The target is a MafI family immunity protein from Marinobacter, possibly a single domain of it.

Target sequence: MSARLTAQQVSKALFDADPMNTCCRENDCFDEYDYVAEAVTERLAEGLSLDQALVEEISKWFFDGAHFDVSRLTLAFKLLREEW

Starting nanobody, numbered sequentially along the chain: QVQLVESGGGLVQPGGSLRLSCAASRSILRYDVSGWYRQAPGKERESVASHIGGGTTSYADSVKGRFTISRDNAKNTVYLQMNSLKPEDTAVYYCTTLWSDDYELSWGQGTQVTVSS

The predicted pose of the binder on its target:
């Protein structure tokens, strides 16, 4: 799929889904996922699929590159799918 | 109605091997995310292995080096090769697929693995 997702769109989806339970909405941390979102768009521009880009960047930023439960990203994926 | 059906569980001695299979009722596509979870009695379910589109795999530290996830898309089947099994690997194992077209998550019914001398 050709990715026309912007970092703002990715950040909004991650903020709304809050897959890492940071409580960003409750704490008005609207930029909580901004850097992750920018990294995701860079991976998409390099040719990675959405699943690869999101999983790899979440792993890097929140889990030091380690394994995590990918099902936590289900809502974020659904929100981003709506933008395609 | 997507169905995932696990098989290959059973009773095995410590140090033994098992290969779990997960047959899907629909085609598994390149960007579908496959996974294996396990749940031991009295414990929370944990993700043990993931297979992401493009062939990237990851494993929980407790199984790394012993378990291998693989996928045969021609057979719509995901595998978990489990080697050097330990009593602490005893659990019900579930396969999952996160479908890339709608990002719905499907779960199998589970297969029991028991590692006991």
């Amino acid at each position: 799929m050709s990715a026309r997702l912007t970092a703002q769109q990715v950040s909004k989806a991650l903020f709304d889904a809050d897959p890492m339970n940071t409580c960003c909405r409750e704490n008005d941390c609207f930029d909580e996922y901004d850097y992750v979102a920018e990294a995701v768009t860079e991976r998409l521009a390099e040719g990675l699929s959405l699943d690869q880009a999101l999983v790899e960047e979440i792993s890097k930023w929140f889990f030091d590159g380690a394994h995590f439960d990918v099902s936590r990203l289900t809502l974020a994926f659904k929100l981003l799918r709506e933008e395609w | 109605q997507v169905q995932l059906v696990e098989s290959g569980g059973g009773l095995v001695q410590p140090g033994g091997s098992l290969r779990l299979s997960c047959a899907a009722s629909r085609s598994i596509l390149r960007y579908d995310v496959s996974g294996w979870y396990r749940q031991a009695p009295g414990k929370e379910r944990e993700s043990v292995a993931s297979h992401i589109g493009g062939g990237t795999t990851s494993y929980a530290d407790s199984v790394k080096g012993r378990f291998t996830i693989s996928r045969d898309n021609a057979k719509n089947t995901v595998y978990l090769q489990m080697n050097s099994l330990k009593p602490e690997d005893t659990a019900v194992y579930y396969c999952t697929t996160l479908w890339s077209d709608d990002y719905e998550l499907s779960w199998g019914q589970g297969t029991q693995v028991t590692v006991s001398s």

Every structure and outcome described here was predicted by computation, and none was measured.

The first step was Gly54Leu, in the nanobody's CDR2, where the glycine made only slight contact with target Gln52. The variant ranked worse than the starting design, which remained the incumbent, or best design so far. It could not be placed on the target with confidence, so there were no reliable contacts to explain the loss.

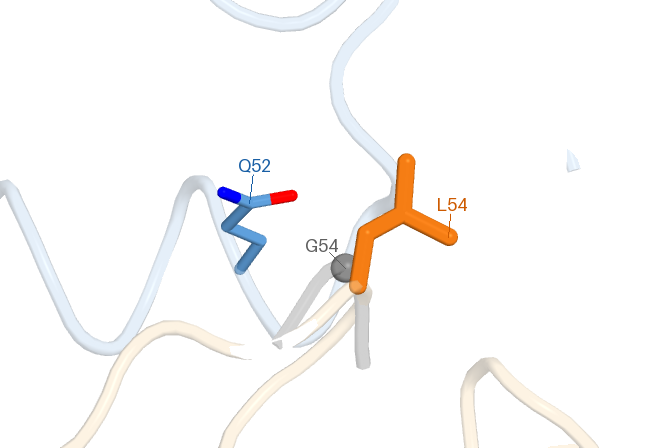
Gly54Leu near target Gln52, with the old side chain in gray, the new one in orange and target residues in blue. Only one of the repeated predictions is pictured each time, with dashes for its possible hydrogen bonds; some don't hold up in repeat predictions, and the text doesn't count them.

Tyr103Leu replaced a CDR3 tyrosine that packed against target Phe77 and Arg81. Predicted affinity was lower, and the replacement was dropped. The binding pose was again uncertain. A tyrosine ring offers a broad face to both aromatic and arginine side chains, and leucine may have been a poor substitute for it.

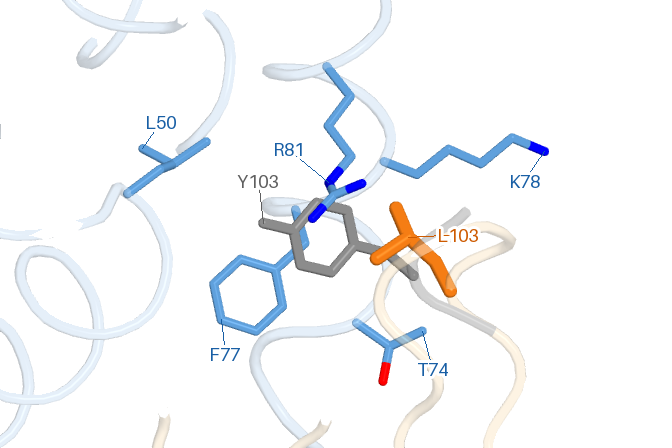
Tyr103Leu with target Phe77, Arg81 and their neighbors.

Thr56Val+Leu105Glu changed two peripheral residues: Thr56 in CDR2 grazed target Glu56, and Leu105 in CDR3 grazed target Ser71. The pair ranked far worse than the incumbent and was discarded. No dependable pose emerged, and the loss could not be assigned to either the missing hydroxyl or the added charge.

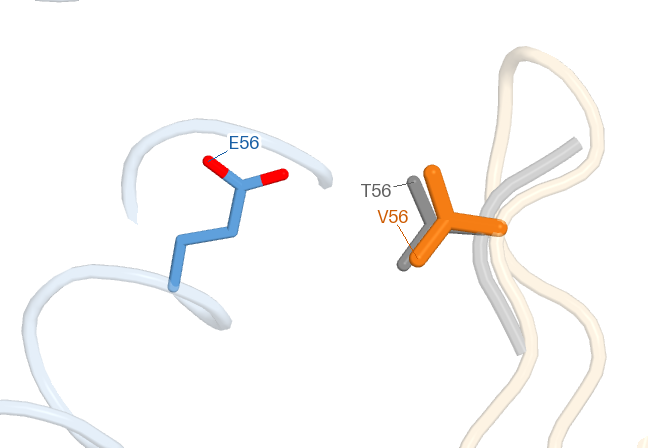
Thr56Val near target Glu56, with the variant laid onto the earlier design's pose.

Ser58Thr added a methyl group to a CDR2 serine that hydrogen-bonded to, and lay against, His67 in a target loop. The variant ranked worse, so serine stayed. Although threonine retained a hydroxyl, the model gave no clear binding arrangement. The position may have been sensitive to even a little extra bulk.

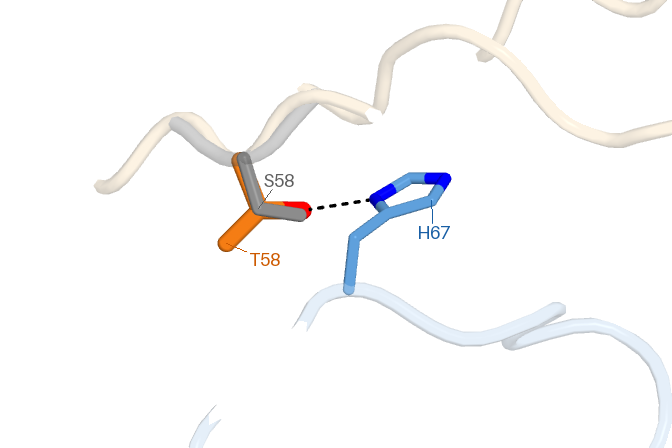
Ser58Thr beside target His67.

In CDR1, Val33Ile lengthened a side chain that packed against target Asp51. Predicted affinity was higher, and this variant became the incumbent. Isoleucine kept the contact with Asp51 and also reached target Val70 and Phe77. Its extra carbon probably helped by covering nonpolar surface that valine had not reached.

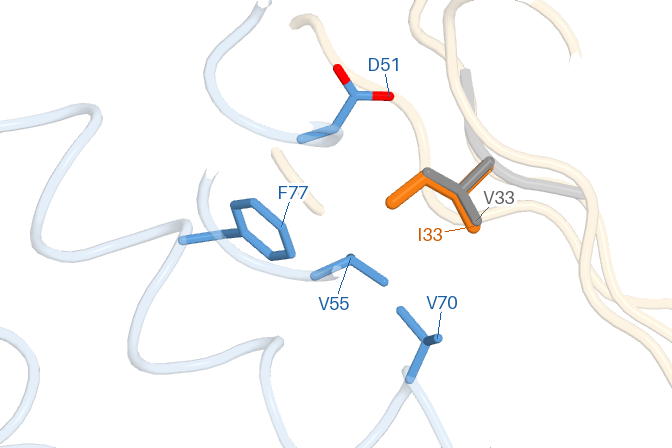
Val33Ile among target Asp51, Val55, Val70 and Phe77.

Tyr103Val put a small, branched side chain in place of the ring resting on target Phe77 and Arg81. It ranked worse and was not kept. Valine touched both residues as well as target Lys78, and binder Ser58 gained a backbone hydrogen bond to target His67. However, CDR3 lost two polar links: the backbone hydrogen bond from Asp101 to target Arg81 and the salt bridge from Glu104 to target Lys78. The ring may have helped hold its neighbors in position.

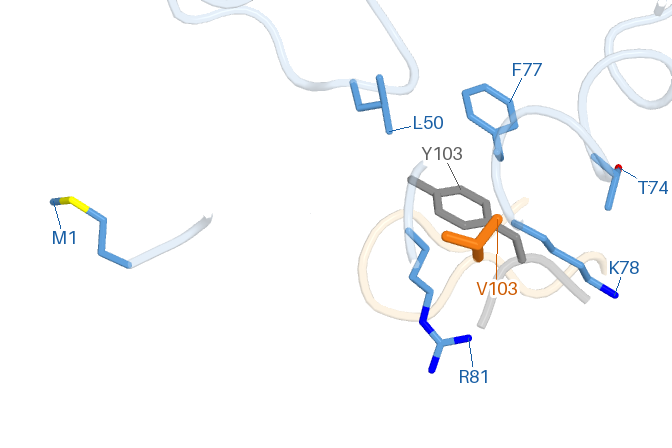
Tyr103Val with target Phe77, Lys78, Arg81 and nearby residues.

Tyr31Ser removed a CDR1 ring that packed against target Ser49. The design ranked better and took over as the incumbent, now carrying Ser31 and Ile33. The serine only brushed target Asp51, so new contacts did not explain the gain. The tyrosine's packing was evidently dispensable, and a small polar residue may have fitted this edge more easily.

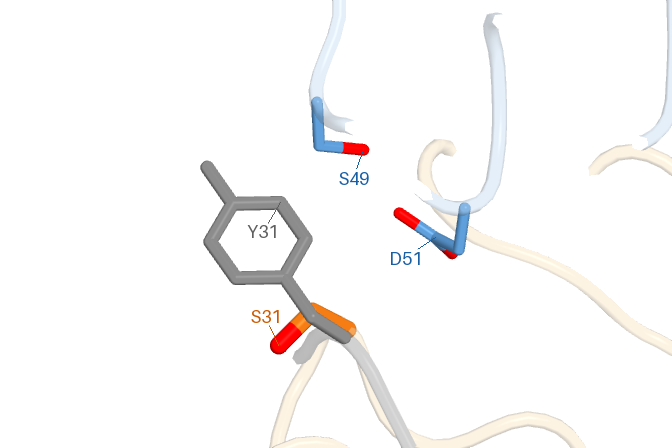
Tyr31Ser near target Ser49 and Asp51.

Tyr103Ile exchanged the CDR3 ring on target Phe77 and Arg81 for a longer branched side chain than valine. Predicted affinity was much lower, and the tyrosine was retained. Isoleucine packed against target Thr74, Phe77, Lys78 and Arg81, while binder Ile52 gained packing and Thr56 a hydrogen bond with target Gln52. Yet the salt bridge between binder Glu104 and target Lys78 disappeared, as it had with valine. All three aliphatic replacements had fallen short, suggesting that the tyrosine's shape or hydroxyl mattered more than simple hydrophobic coverage.

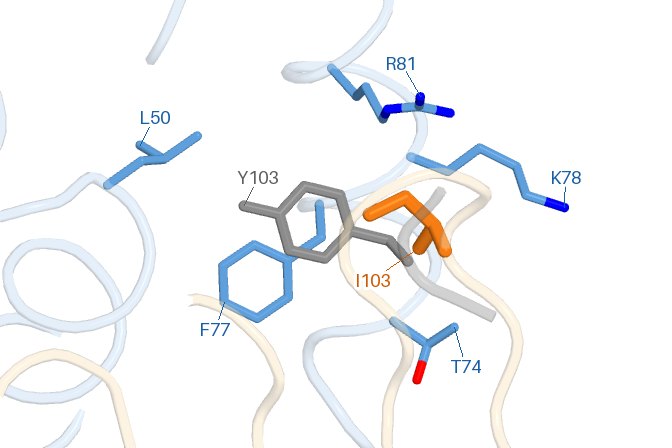
Tyr103Ile with target Thr74, Phe77, Lys78 and Arg81.

The next step was Ile33Asn+Gly54Glu. The isoleucine packed against target Asp51, Val70 and Phe77, whereas the glycine lay just within reach of target Gln52. Together the replacements gave higher predicted affinity, and both joined Ser31 in the new incumbent. Asn33 gave up Val70 and Phe77 but hydrogen-bonded to Asp51 while still packing on it, and Glu54 found no steady partner. In CDR2, Ile52 gained packing against target Asp51, Gln52 and Val70, although Gly53 lost its backbone hydrogen bonds to Asp51 and Gln52. An amide is a natural partner for a carboxylate, but this step could not divide the credit between the two replacements.

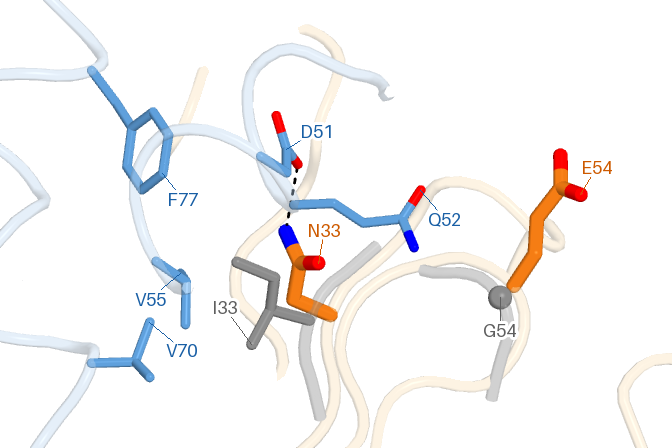
Ile33Asn+Gly54Glu with target Asp51, Gln52, Val55, Val70 and Phe77.

Asn33Val restored the starting residue in place of the asparagine bonded to target Asp51, leaving Glu54 unchanged. This ranked far worse, and Asn33 stayed. Valine packed only against target Val70, which binder Ile52 no longer did. The comparison isolated position 33: in this background, asparagine was strongly preferred to valine, probably because it could hydrogen-bond to the aspartate. Isoleucine's earlier advantage over valine seemed to have come by a different route, its longer nonpolar reach.

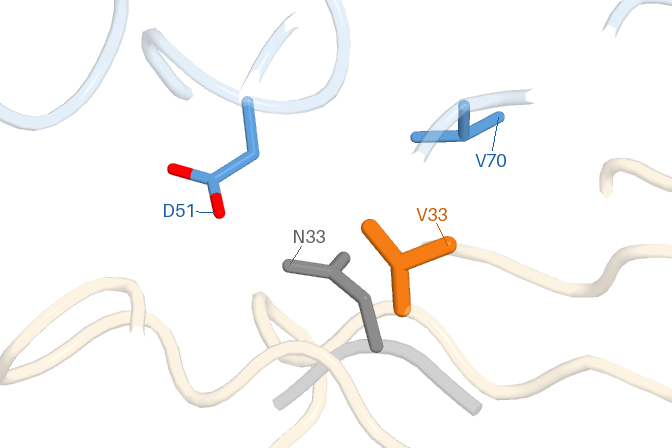
Asn33Val beside target Asp51 and Val70.

Ser58Tyr introduced a large ring where the serine hydrogen-bonded to target His67. Predicted affinity was lower, leaving the incumbent unchanged. The tyrosine packed against target Val55 and His67, and binder Tyr103 picked up target Lys78, but the hydrogen bond at position 58 was gone. Taken with the threonine result, this suggested that His67 was best served by a small, precisely placed hydroxyl.

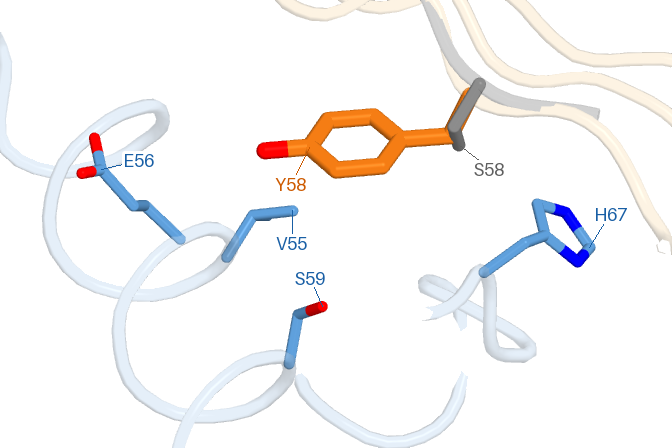
Ser58Tyr with target Val55, Glu56, Ser59 and His67.

Glu104Asp shortened the CDR3 side chain that formed a salt bridge with target Lys78. The ranking was essentially unchanged, and the incumbent kept its glutamate. Aspartate made the same salt bridge, presumably because the long, flexible lysine could meet a carboxylate at either distance.

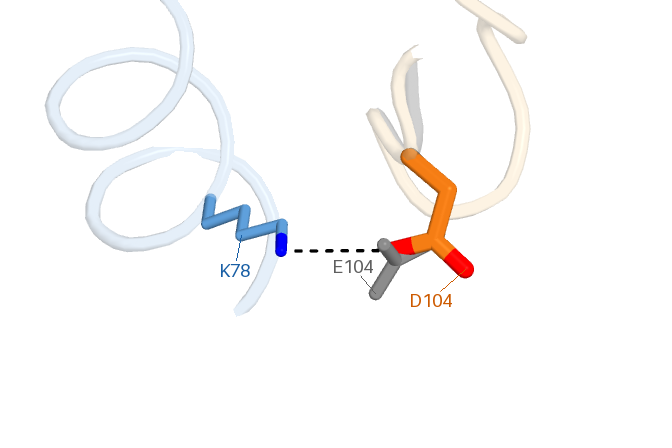
Glu104Asp opposite target Lys78.

Tyr59His+Asp102Arg combined a replacement in CDR2, where Tyr59 lightly touched target His67, with a charge reversal in CDR3, where Asp102 lay at the fringe of target Lys78 and Arg81. The variant ranked worse and was set aside. His59 remained marginal, and Arg102 only grazed Lys78. Binder Tyr103 gained packing on Lys78, but Glu104 lost its salt bridge and Asn33 its packing on target Asp51. Repulsion between the new arginine and the basic target residues was a plausible cause, though His59 could also have contributed.

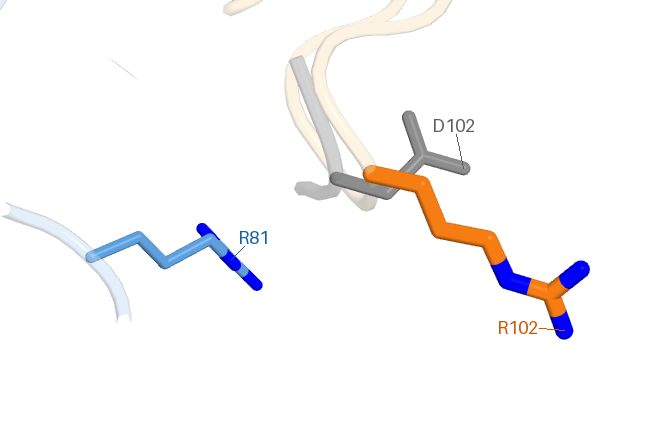
Asp102Arg near target Arg81.

Ile52Tyr enlarged a CDR2 residue that packed against target Asp51, Gln52, Val55 and Val70. Predicted affinity was far lower, so isoleucine was retained. The tyrosine kept Gln52 and Val55 and reached target Glu56, but lost Asp51 and Val70; binder Tyr103 again added Lys78. The ring was probably too large for the recess that the compact isoleucine had filled.

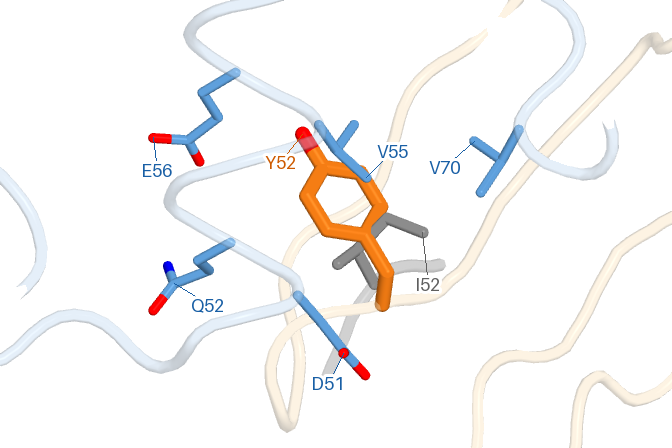
Ile52Tyr among target Asp51, Gln52, Val55, Glu56 and Val70.

Leu98Met placed a longer, more flexible side chain where the CDR3 leucine packed against target Phe77. It ranked about level with the incumbent and was not adopted. Methionine kept Phe77 and extended to target Val70 and Thr74. The wider contact brought no clear benefit, perhaps because it was offset by the cost of ordering a flexible chain.

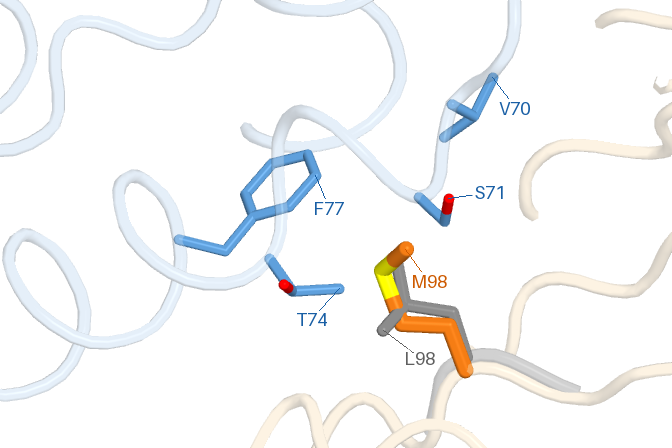
Leu98Met with target Val70, Ser71, Thr74 and Phe77.

In Tyr59Phe+Leu98Ala, the CDR2 tyrosine at the margin of target His67 lost its hydroxyl, and the leucine on target Phe77 was trimmed to a methyl group. The result ranked far worse, and neither replacement was carried forward. Phe59 still only skimmed His67, while Ala98 had no steady target contact. Binder Asn33 also lost its packing on target Asp51, although Tyr103 gained Lys78. Uncovering Phe77 was the likelier cause, consistent with the tolerance for methionine, but the two replacements were not tested separately.

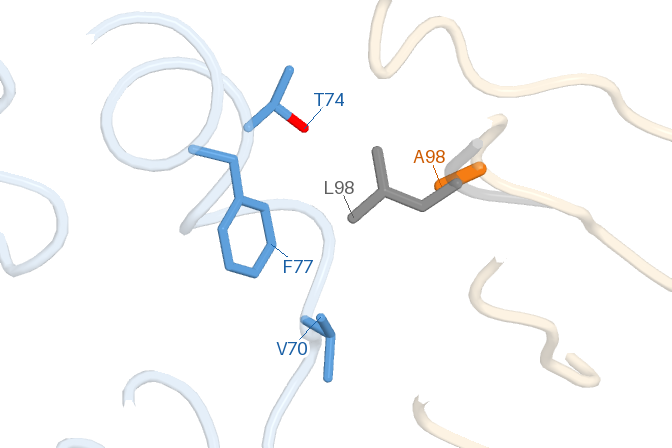
Leu98Ala with target Val70, Thr74 and Phe77.

Ser50Thr added a methyl group to a CDR2 serine in slight contact with target His67 and Val70. Predicted affinity stayed about the same, and the incumbent stood. Threonine packed against Val70 while binder Ile52 lost that contact, so one interaction appeared simply to substitute for another.

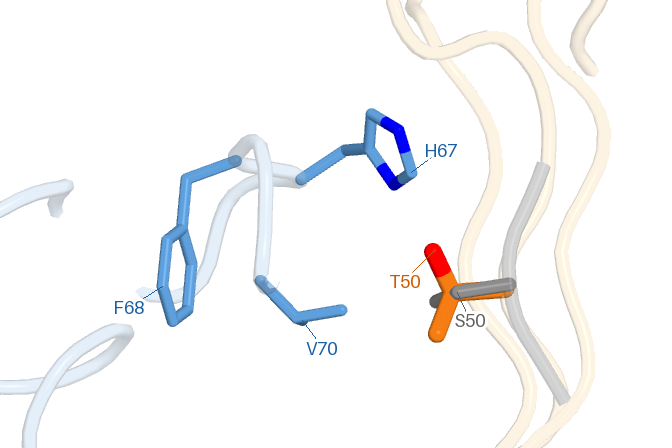
Ser50Thr near target His67, Phe68 and Val70.

The best design overall carried Tyr31Ser+Val33Asn+Gly54Glu. It ranked far better than the starting nanobody, and its interface was predicted with confidence.

Final sequence: QVQLVESGGGLVQPGGSLRLSCAASRSILRSDNSGWYRQAPGKERESVASHIGEGTTSYADSVKGRFTISRDNAKNTVYLQMNSLKPEDTAVYYCTTLWSDDYELSWGQGTQVTVSS

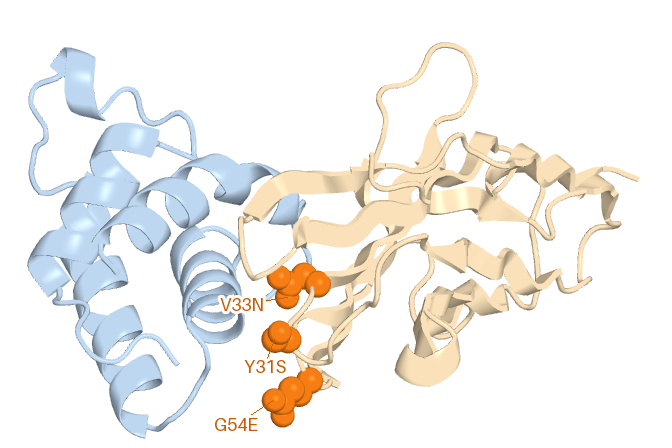
The whole final complex, with the target in pale blue, the binder in pale orange and the side chains that differ from the start as orange spheres.

Against this target, the predictions favored polar partners arranged around a modest nonpolar patch. Target Asp51 was best met by a hydrogen-bonding amide at binder position 33, beside a compact isoleucine at 52 that packed against target Asp51, Gln52, Val55 and Val70. Target Phe77 called for a substantial nonpolar residue at binder position 98, either leucine or methionine, and for tyrosine at 103, which also lay against target Arg81 and, in the final model, hydrogen-bonded to Asp51. Target Lys78 accepted either acidic side chain at binder position 104, while Arg81 bonded to the backbone of binder Asp101. At the target loop, His67 favored a small serine at binder position 58. Framework Ser47 and Tyr37, neither of which was varied, supplied hydrogen bonds to target His67 and Asp69, respectively. At the edge, binder position 31 did better with serine than with tyrosine.

The predictions disfavored aliphatic residues at binder position 103, a bulky ring at 52, anything tried that was larger than serine at 58, valine at 33 and leucine at 54. Paired replacements also cautioned, less conclusively, against alanine at 98, a positive charge at 102, and valine at 56 together with glutamate at 105. Touching more of the target was not enough: the favored designs combined close packing with intact hydrogen bonds and the salt bridge to Lys78.